# A nanobody against a Pet c 1-like allergen

The target is a Pet c 1-like allergen from Syzygium oleosum, or possibly one domain of it. The site joins a largely hydrophobic helix end and loop to the face of a long C-terminal helix, where nonpolar side chains lie among polar and charged ones.

Target sequence: MAQLVKAENRSKDQLVWVVELQSSAEKVYDFYKKKCYEFPKIMPLVLLKVELVSGERNCVGSVRRWTFVDDKCGSLKDTVEAINDEEKSITWALLDGEVLKKLYKSLKVEYQFTAKDKGCTATVTLTFEKKGDGFPEPAKCGEVIKSMLLAVDAYLLTH

Starting nanobody: QVQLQESGGGLVQAGGSLRLSCAASGTIFSILDAGWYRQAPGKEREFVATIMLGDLTFYADSVKGRFTISRDNAKNTVYLQMNSLKPEDTAVYYCAVDLILLGRRPPLELYWGQGTQVTVSS

A model of the two together, with the target as the first chain:
Amino acid sequence: MAQLVKAENRSKDQLVWVVELQSSAEKVYDFYKKKCYEFPKIMPLVLLKVELVSGERNCVGSVRRWTFVDDKCGSLKDTVEAINDEEKSITWALLDGEVLKKLYKSLKVEYQFTAKDKGCTATVTLTFEKKGDGFPEPAKCGEVIKSMLLAVDAYLLTH
Amino acid sequence: QVQLQESGGGLVQAGGSLRLSCAASGTIFSILDAGWYRQAPGKEREFVATIMLGDLTFYADSVKGRFTISRDNAKNTVYLQMNSLKPEDTAVYYCAVDLILLGRRPPLELYWGQGTQVTVSS
């Protein structure tokens, strides 16, 4: 029996959420691929706007600015780092924002939507590198992302 | 048609407690995000608390540890439990709910309550 030995000094860690949704994998994936600019309509008490900053809308390399309603949260920028239509996966990489300024050297989120007989499973992987050992894990970021998935699911069930 | 019914306000002595309720009725599929805001005389409306789907909550610094926002999705109702009340909490409190409506286009609409007075005496 062979075992792989991984490097013990990892610079990046992961947190994983598994979220069960009632909407089909196709509908949720399409929303995240093409309709993320509608998030302020779904979450008007949290998000003021999402706008394209550079690149081509809905493509790898597009850069978006997410502006929060709470002025103290400010805004953040991310980019679409990867899209895989066959696997229904999308990776967003954070480019700036208070979280990167204060807590993390890097933060990425990968969404993977897996079909079920009814609905789908969303697997959300946060990959991050802390600025140091004393900094917290991004569990709150994951909880926000989970809430966004649930809001999208509820929205899609009426459409 | 959709209606919001706020209740639970009133006059209370400092240190006391009140529980505000905001019940949404009508052809509602779901409440998405909900929150409480307040406006004291001569001041602008200010944020108090928000609850998202999945029960993630956020609070203004002035109320942390004293106020608790919660929701009952089966009743389409949002609550604000206010403990250790102070005269500074005196205000009209408004609920705000983001709703998905059945059979409507657009299906999303943000609704504000009419407000309920909370008066905290010293």

Nothing here is measured: all structures and effects on binding are computed predictions. Numbering is sequential along each chain and follows no antibody scheme.

At the start, the binder's D33, Y37, A96 and L110 surround L45 in the target's loop, while CDR2 and CDR3 lie along the target's helix from E143 to T158. Each variant is built on and compared with the reference, the best design so far.

## The loop and the facing helix

Consider G54D with D98F, a pair predicted to improve binding greatly. In CDR2, glycine only grazes the target's S147 and L150, whereas D54 rests against both and forms a hydrogen bond to S147. In CDR3, F98 keeps the aspartate's contact with target P44 and adds I42, plausibly suiting this nonpolar patch better than a charge does.

The binder's L53 loses its backbone hydrogen bond to S147, but its T50 gains one to the backbone of target L45, and its F47 reaches target V69. The credit cannot be divided, and both substitutions enter the reference.

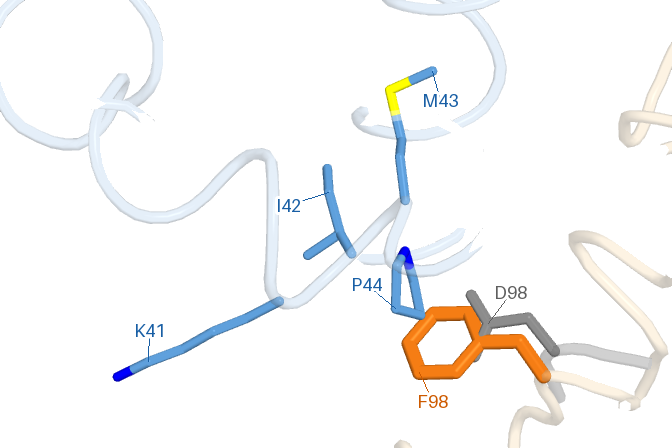
D98F beside target K41, I42, M43 and P44, with the old side chain gray, the new one orange and the target's residues blue. Here and below, any dashes link polar atoms that lie close in one sampled model; the text goes by what most predictions agree on, which may be fewer bonds.

L56G with L110R renders the binder far less potent in the prediction, and the reference stands. In CDR2, L56 had covered target K140, E143 and V144, while L110 in CDR3 lay against target P44 and L45. The variant cannot be placed reliably, so any cause is inferred: glycine removes a packing surface, and arginine brings charge to a hydrophobic loop.

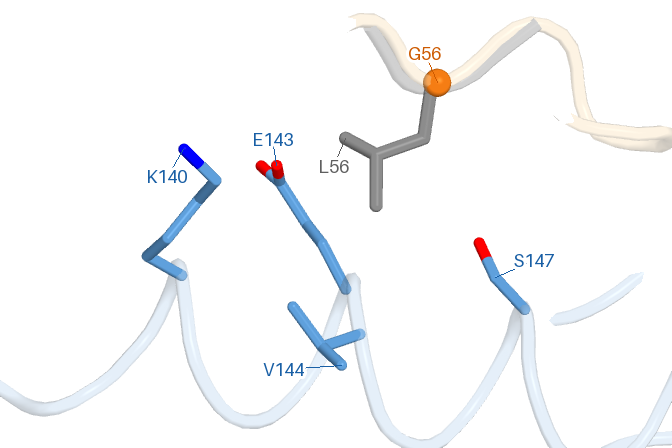
L56G near target K140, E143, V144 and S147, with the variant laid onto the reference's pose.

Following D33T, A34M, A96I and I100S, predicted binding is sharply reduced, and the set is dropped. In the reference, binder D33 and A96 touch target L45, A34 lies at its fringe, and I100 meets target T158. No dependable arrangement emerges for the variant. Larger residues at 34 and 96 may crowd the target's leucine, though any of the substitutions could contribute.

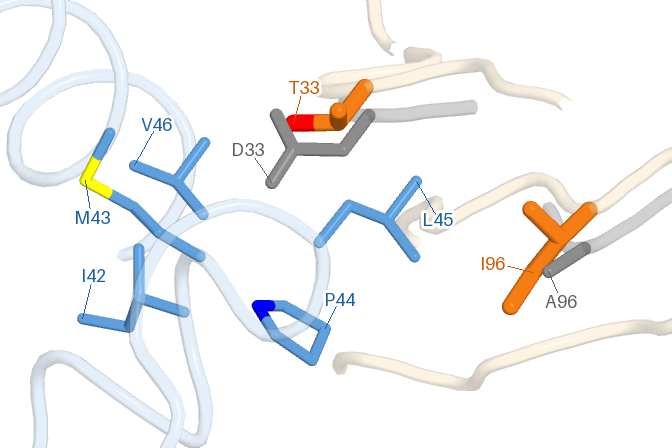
D33T and A96I beside the target stretch from I42 to V46.

## CDR2 along the helix, CDR3 at its end

Binding-wise, the S30R and L53I variant is predicted to be improved, and it becomes the reference. Position 30 in CDR1 has no lasting contact with the target as either serine or arginine. Position 53 in CDR2 leans on target L150 as either leucine or isoleucine. The contacts do not explain this gain.

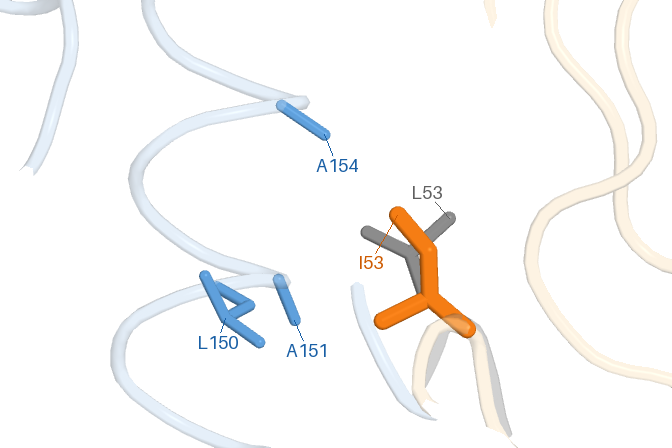
L53I beside target L150, A151 and A154.

Consider L56F with L108M, which is expected to leave binding about the same. F56 covers target E143 and V144 as leucine did, and M108 in CDR3 inherits the contact with target Y155. Elsewhere, binder F58 shifts from target V144 to V69, some packing on the loop is lost, and binder D54 nears the like charge of E143. Both positions appear to accept another sizeable hydrophobic residue, but the reference is retained.

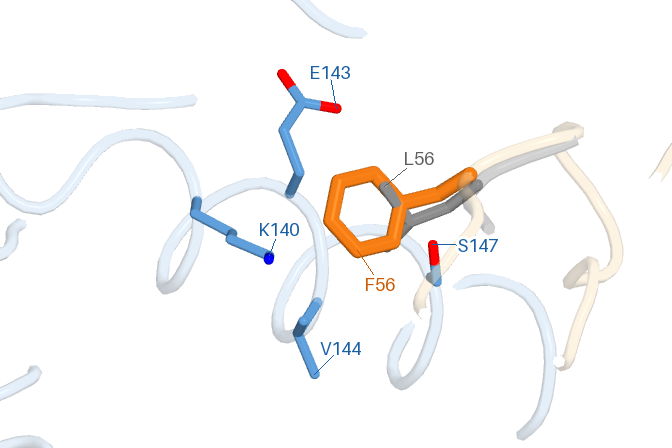
L56F beside target K140, E143, V144 and S147.

D54L with I100T makes the binder much weaker in the model, so neither is kept. L54 touches target K146 and L150 but cannot reproduce the aspartate's hydrogen bond to S147. The smaller T100 loses the isoleucine's hold on target T158. Either loss could matter, and new packing between binder I53 and target S147 apparently does not compensate.

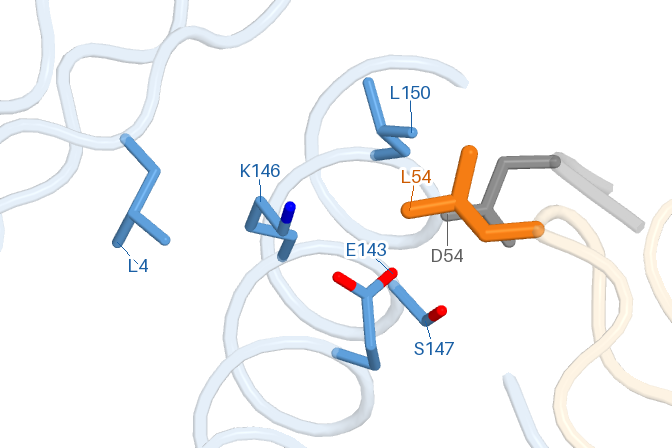
D54L among target E143, K146, S147 and L150.

## The patch around target I42 and P44

Following L56F and F98I, computed binding is essentially unaltered, as is the reference. F56 again preserves the contacts with target E143 and V144. I98 lies on target P44 and L45, where phenylalanine lay on I42 and P44, and the binder's L108 takes up I42. An aromatic ring thus seems dispensable at 98 if a bulky hydrophobic group remains.

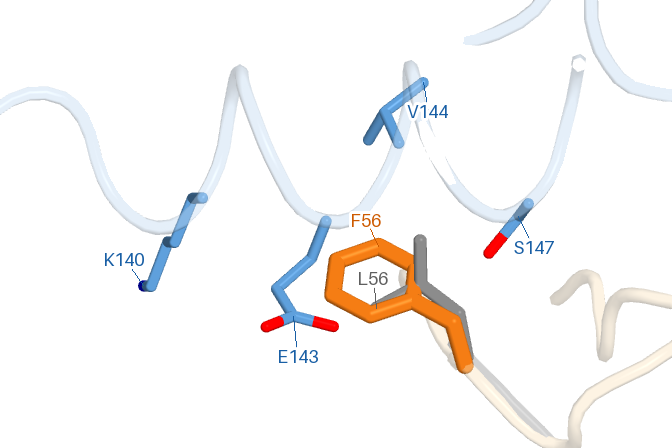
L56F with the target's K140, E143, V144 and S147.

The F98P and L108M variant is severely impaired in predicted binding and is set aside. P98 trades target I42 for L45 while keeping P44, and M108 leaves target Y155 for K41 and I42. Binder A96 and P107 lose their respective contacts with L45 and T158, although binder D61 gains a salt bridge to target K72. Since L108M is tolerated alongside L56F, suspicion falls on proline, which is small and constrains the backbone.

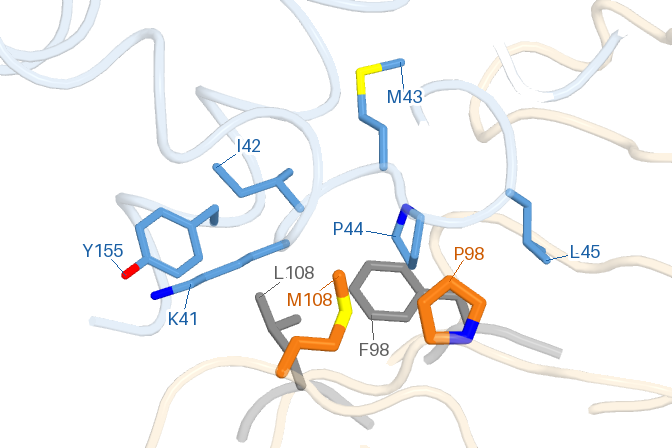
F98P and L108M with target K41 through L45 and Y155.

Consider L56S with F98A, a combination modelled to worsen binding greatly. Serine gives up the leucine's packing on target E143 and V144 and only skims the helix. Alanine still reaches target P44 but no longer I42. Both substitutions remove nonpolar surface, a likely cause of the decline, and neither is carried forward.

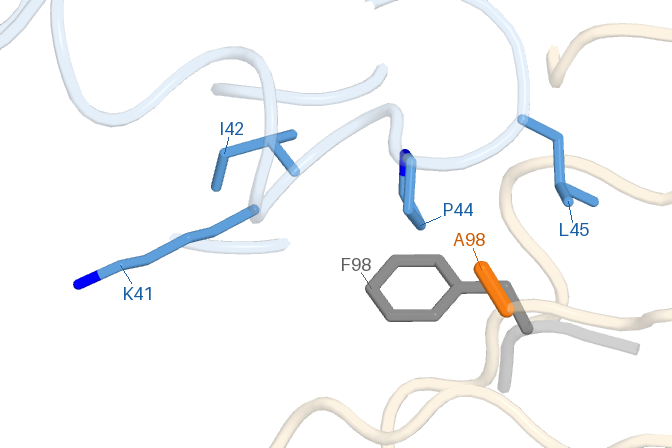
F98A beside target K41, I42, P44 and L45.

## The hydrogen bonds and their surroundings

D54Q with P107R renders the binder neither clearly more nor less potent in the prediction, and the reference stays. Q54 keeps target L150 but loses the hydrogen bond to S147, while R107 in CDR3 merely brushes target T158, on which proline rested. That hydrogen bond therefore appears not to be essential, and its loss alone is an unlikely explanation for the D54L and I100T result.

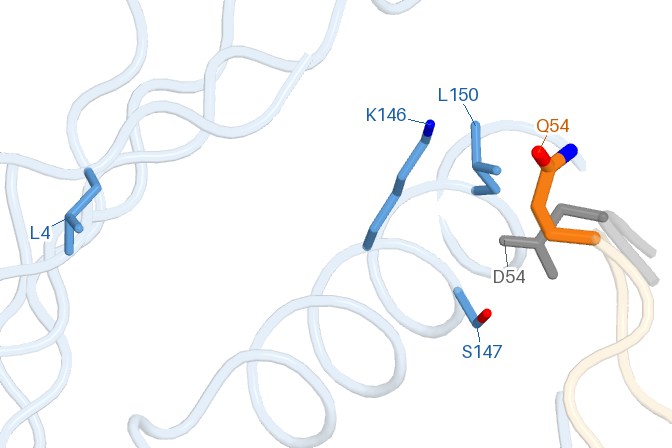
D54Q near target K146, S147 and L150.

Following T50W, L56S, A96I and P107T, modelled binding falls steeply, and all are discarded. In the reference, binder T50 bonds to the backbone of target L45 and, with A96, packs against that residue. Binder L56 and P107 meet opposite ends of the helix. The variant has no trustworthy pose, but tryptophan and isoleucine may overfill the space around L45, and serine again shortens position 56.

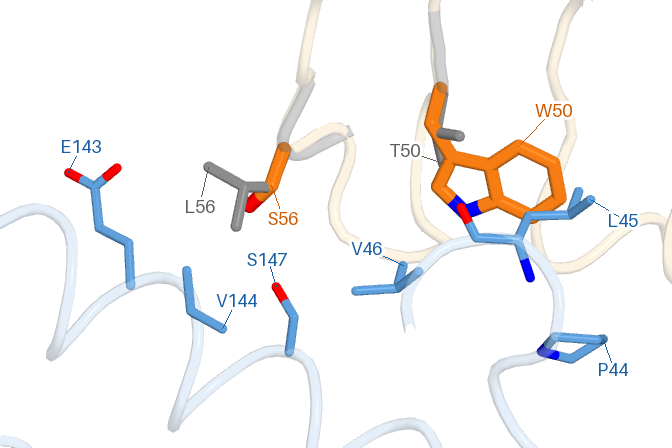
T50W and L56S near target P44, L45, V46, E143 and V144, with the variant laid onto the reference's pose.

In predicted binding, the R30D, D33L, D54T and T57I variant is heavily impaired, so the reference holds. Of the binder residues replaced, only D54 is firmly engaged, with target S147 and L150. D33 skirts the target's loop, T57 grazes its K140, and R30 has no steady partner. The new contacts cannot be assigned with confidence, which leaves the cause unresolved.

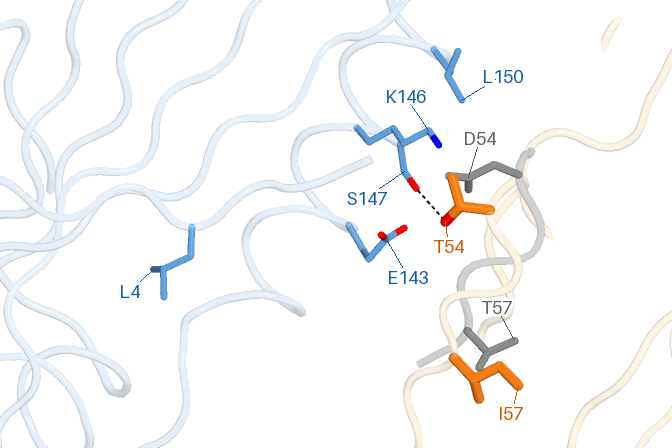
D54T and T57I with target E143, K146, S147 and L150.

## Between target V46 and V144

Consider L56F, F58L, L99A and L108M, which together are predicted to improve binding and form the new reference. In CDR2, F58 lay against target K140 and V144, whereas the smaller L58 settles on V46 in the target's loop. Positions 56 and 108 keep their partners, and position 99 in CDR3 has no steady contact before or after.

Because L56F with L108M makes little difference as a pair, the gain probably involves F58L, L99A or both. Leucine against valine is a good aliphatic match, but an indirect effect of alanine on CDR3 cannot be excluded.

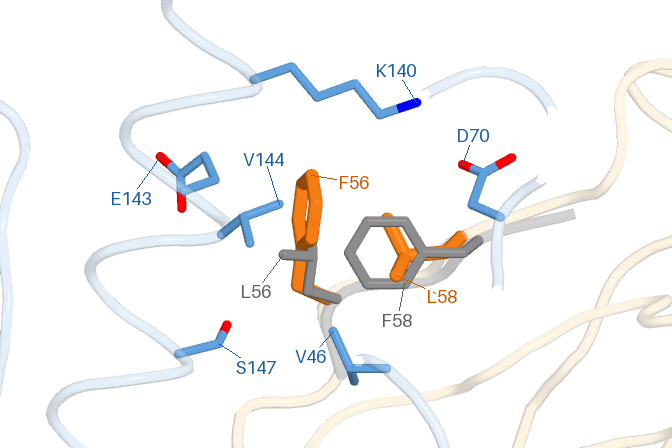
L56F and F58L among target V46, D70, K140, E143 and V144.

D33N with L58M leaves the binder less potent in the model, and the pair is not adopted. N33 in CDR1 touches target L45 as aspartate did, but M58 leaves target V46 and scarcely reaches V144. Binder T50 loses its packing and hydrogen bond with L45, whose backbone bonds to binder Y37 instead, and binder F47 parts from target V69. These conservative changes seem to unsettle the fit around the loop.

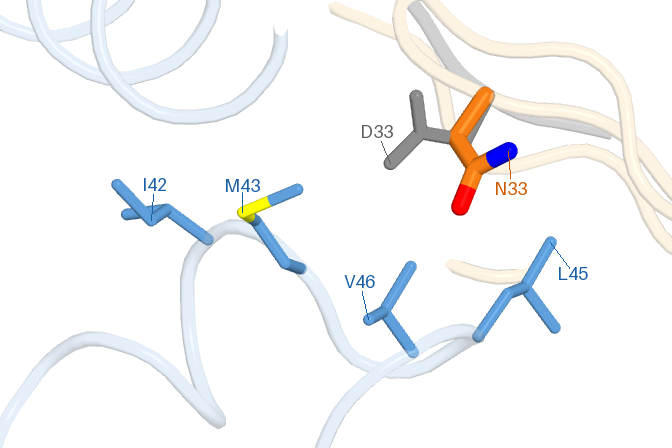
D33N beside target I42, M43, L45 and V46.

Following F56E and L58I, expected binding is about the same, and the reference is kept. I58 preserves the contact with target V46. E56 still lies along target E143 and V144 and adds a salt bridge to K140, which also bonds to the backbone of binder T57. Repulsion from E143, and between binder D61 and target D70, may offset these gains.

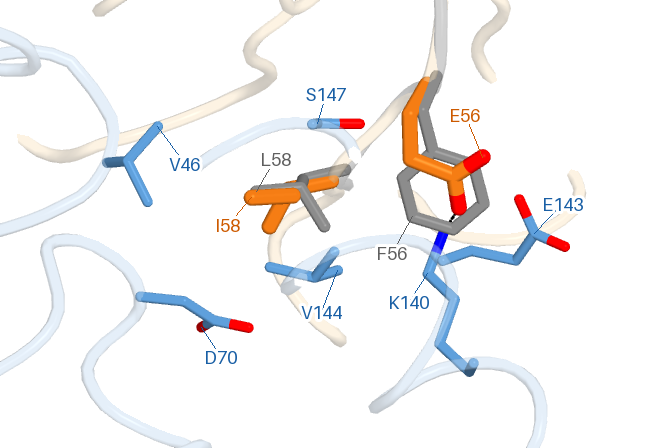
F56E and L58I among target V46, D70, K140, E143 and V144.

## The interface as a whole

The best design carries S30R, L53I, G54D, L56F, F58L, D98F, L99A and L108M. It is predicted to bind far better than the starting nanobody, and its interface is modelled with confidence.

Final sequence: QVQLQESGGGLVQAGGSLRLSCAASGTIFRILDAGWYRQAPGKEREFVATIMIDDFTLYADSVKGRFTISRDNAKNTVYLQMNSLKPEDTAVYYCAVFAILLGRRPPMELYWGQGTQVTVSS

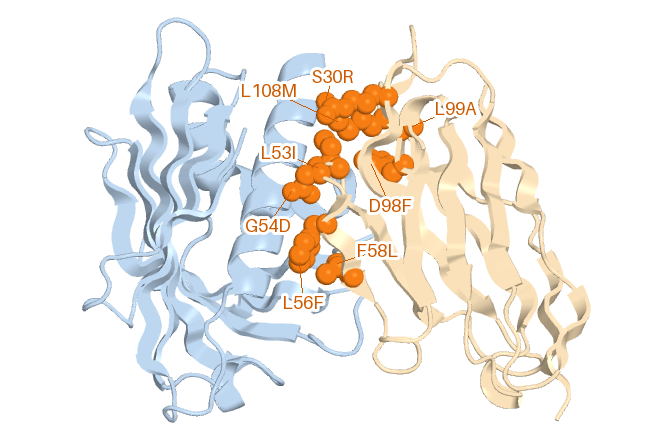
The final complex, with the target pale blue, the binder pale orange and the side chains that differ from the start as orange spheres.

The predictions favor a snug enclosure for the target's L45, formed by binder D33, Y37, T50, A96 and L110, with T50 bonding to the target's backbone. Beside it, they favor a bulky hydrophobic residue at binder position 98 over target I42 and P44, and leucine or isoleucine at 58 against target V46.

Along the helix, the preferred designs have a polar residue at binder position 54, either glutamine or aspartate, the latter pairing with target S147 and K146 in the final model. Position 56 appears to need enough length to cover target E143 and V144, which leucine, phenylalanine and glutamate all supply. Nonpolar residues at 53, 100, 107 and 108 cover target L150, Y155 and T158.

The disfavored variants put glycine or serine at 56, alanine or proline at 98, a small polar residue at 100, leucine or threonine at 54, or added bulk or positive charge around the target's L45. Each of these changes comes with other substitutions, so they are patterns to avoid rather than proven individual faults.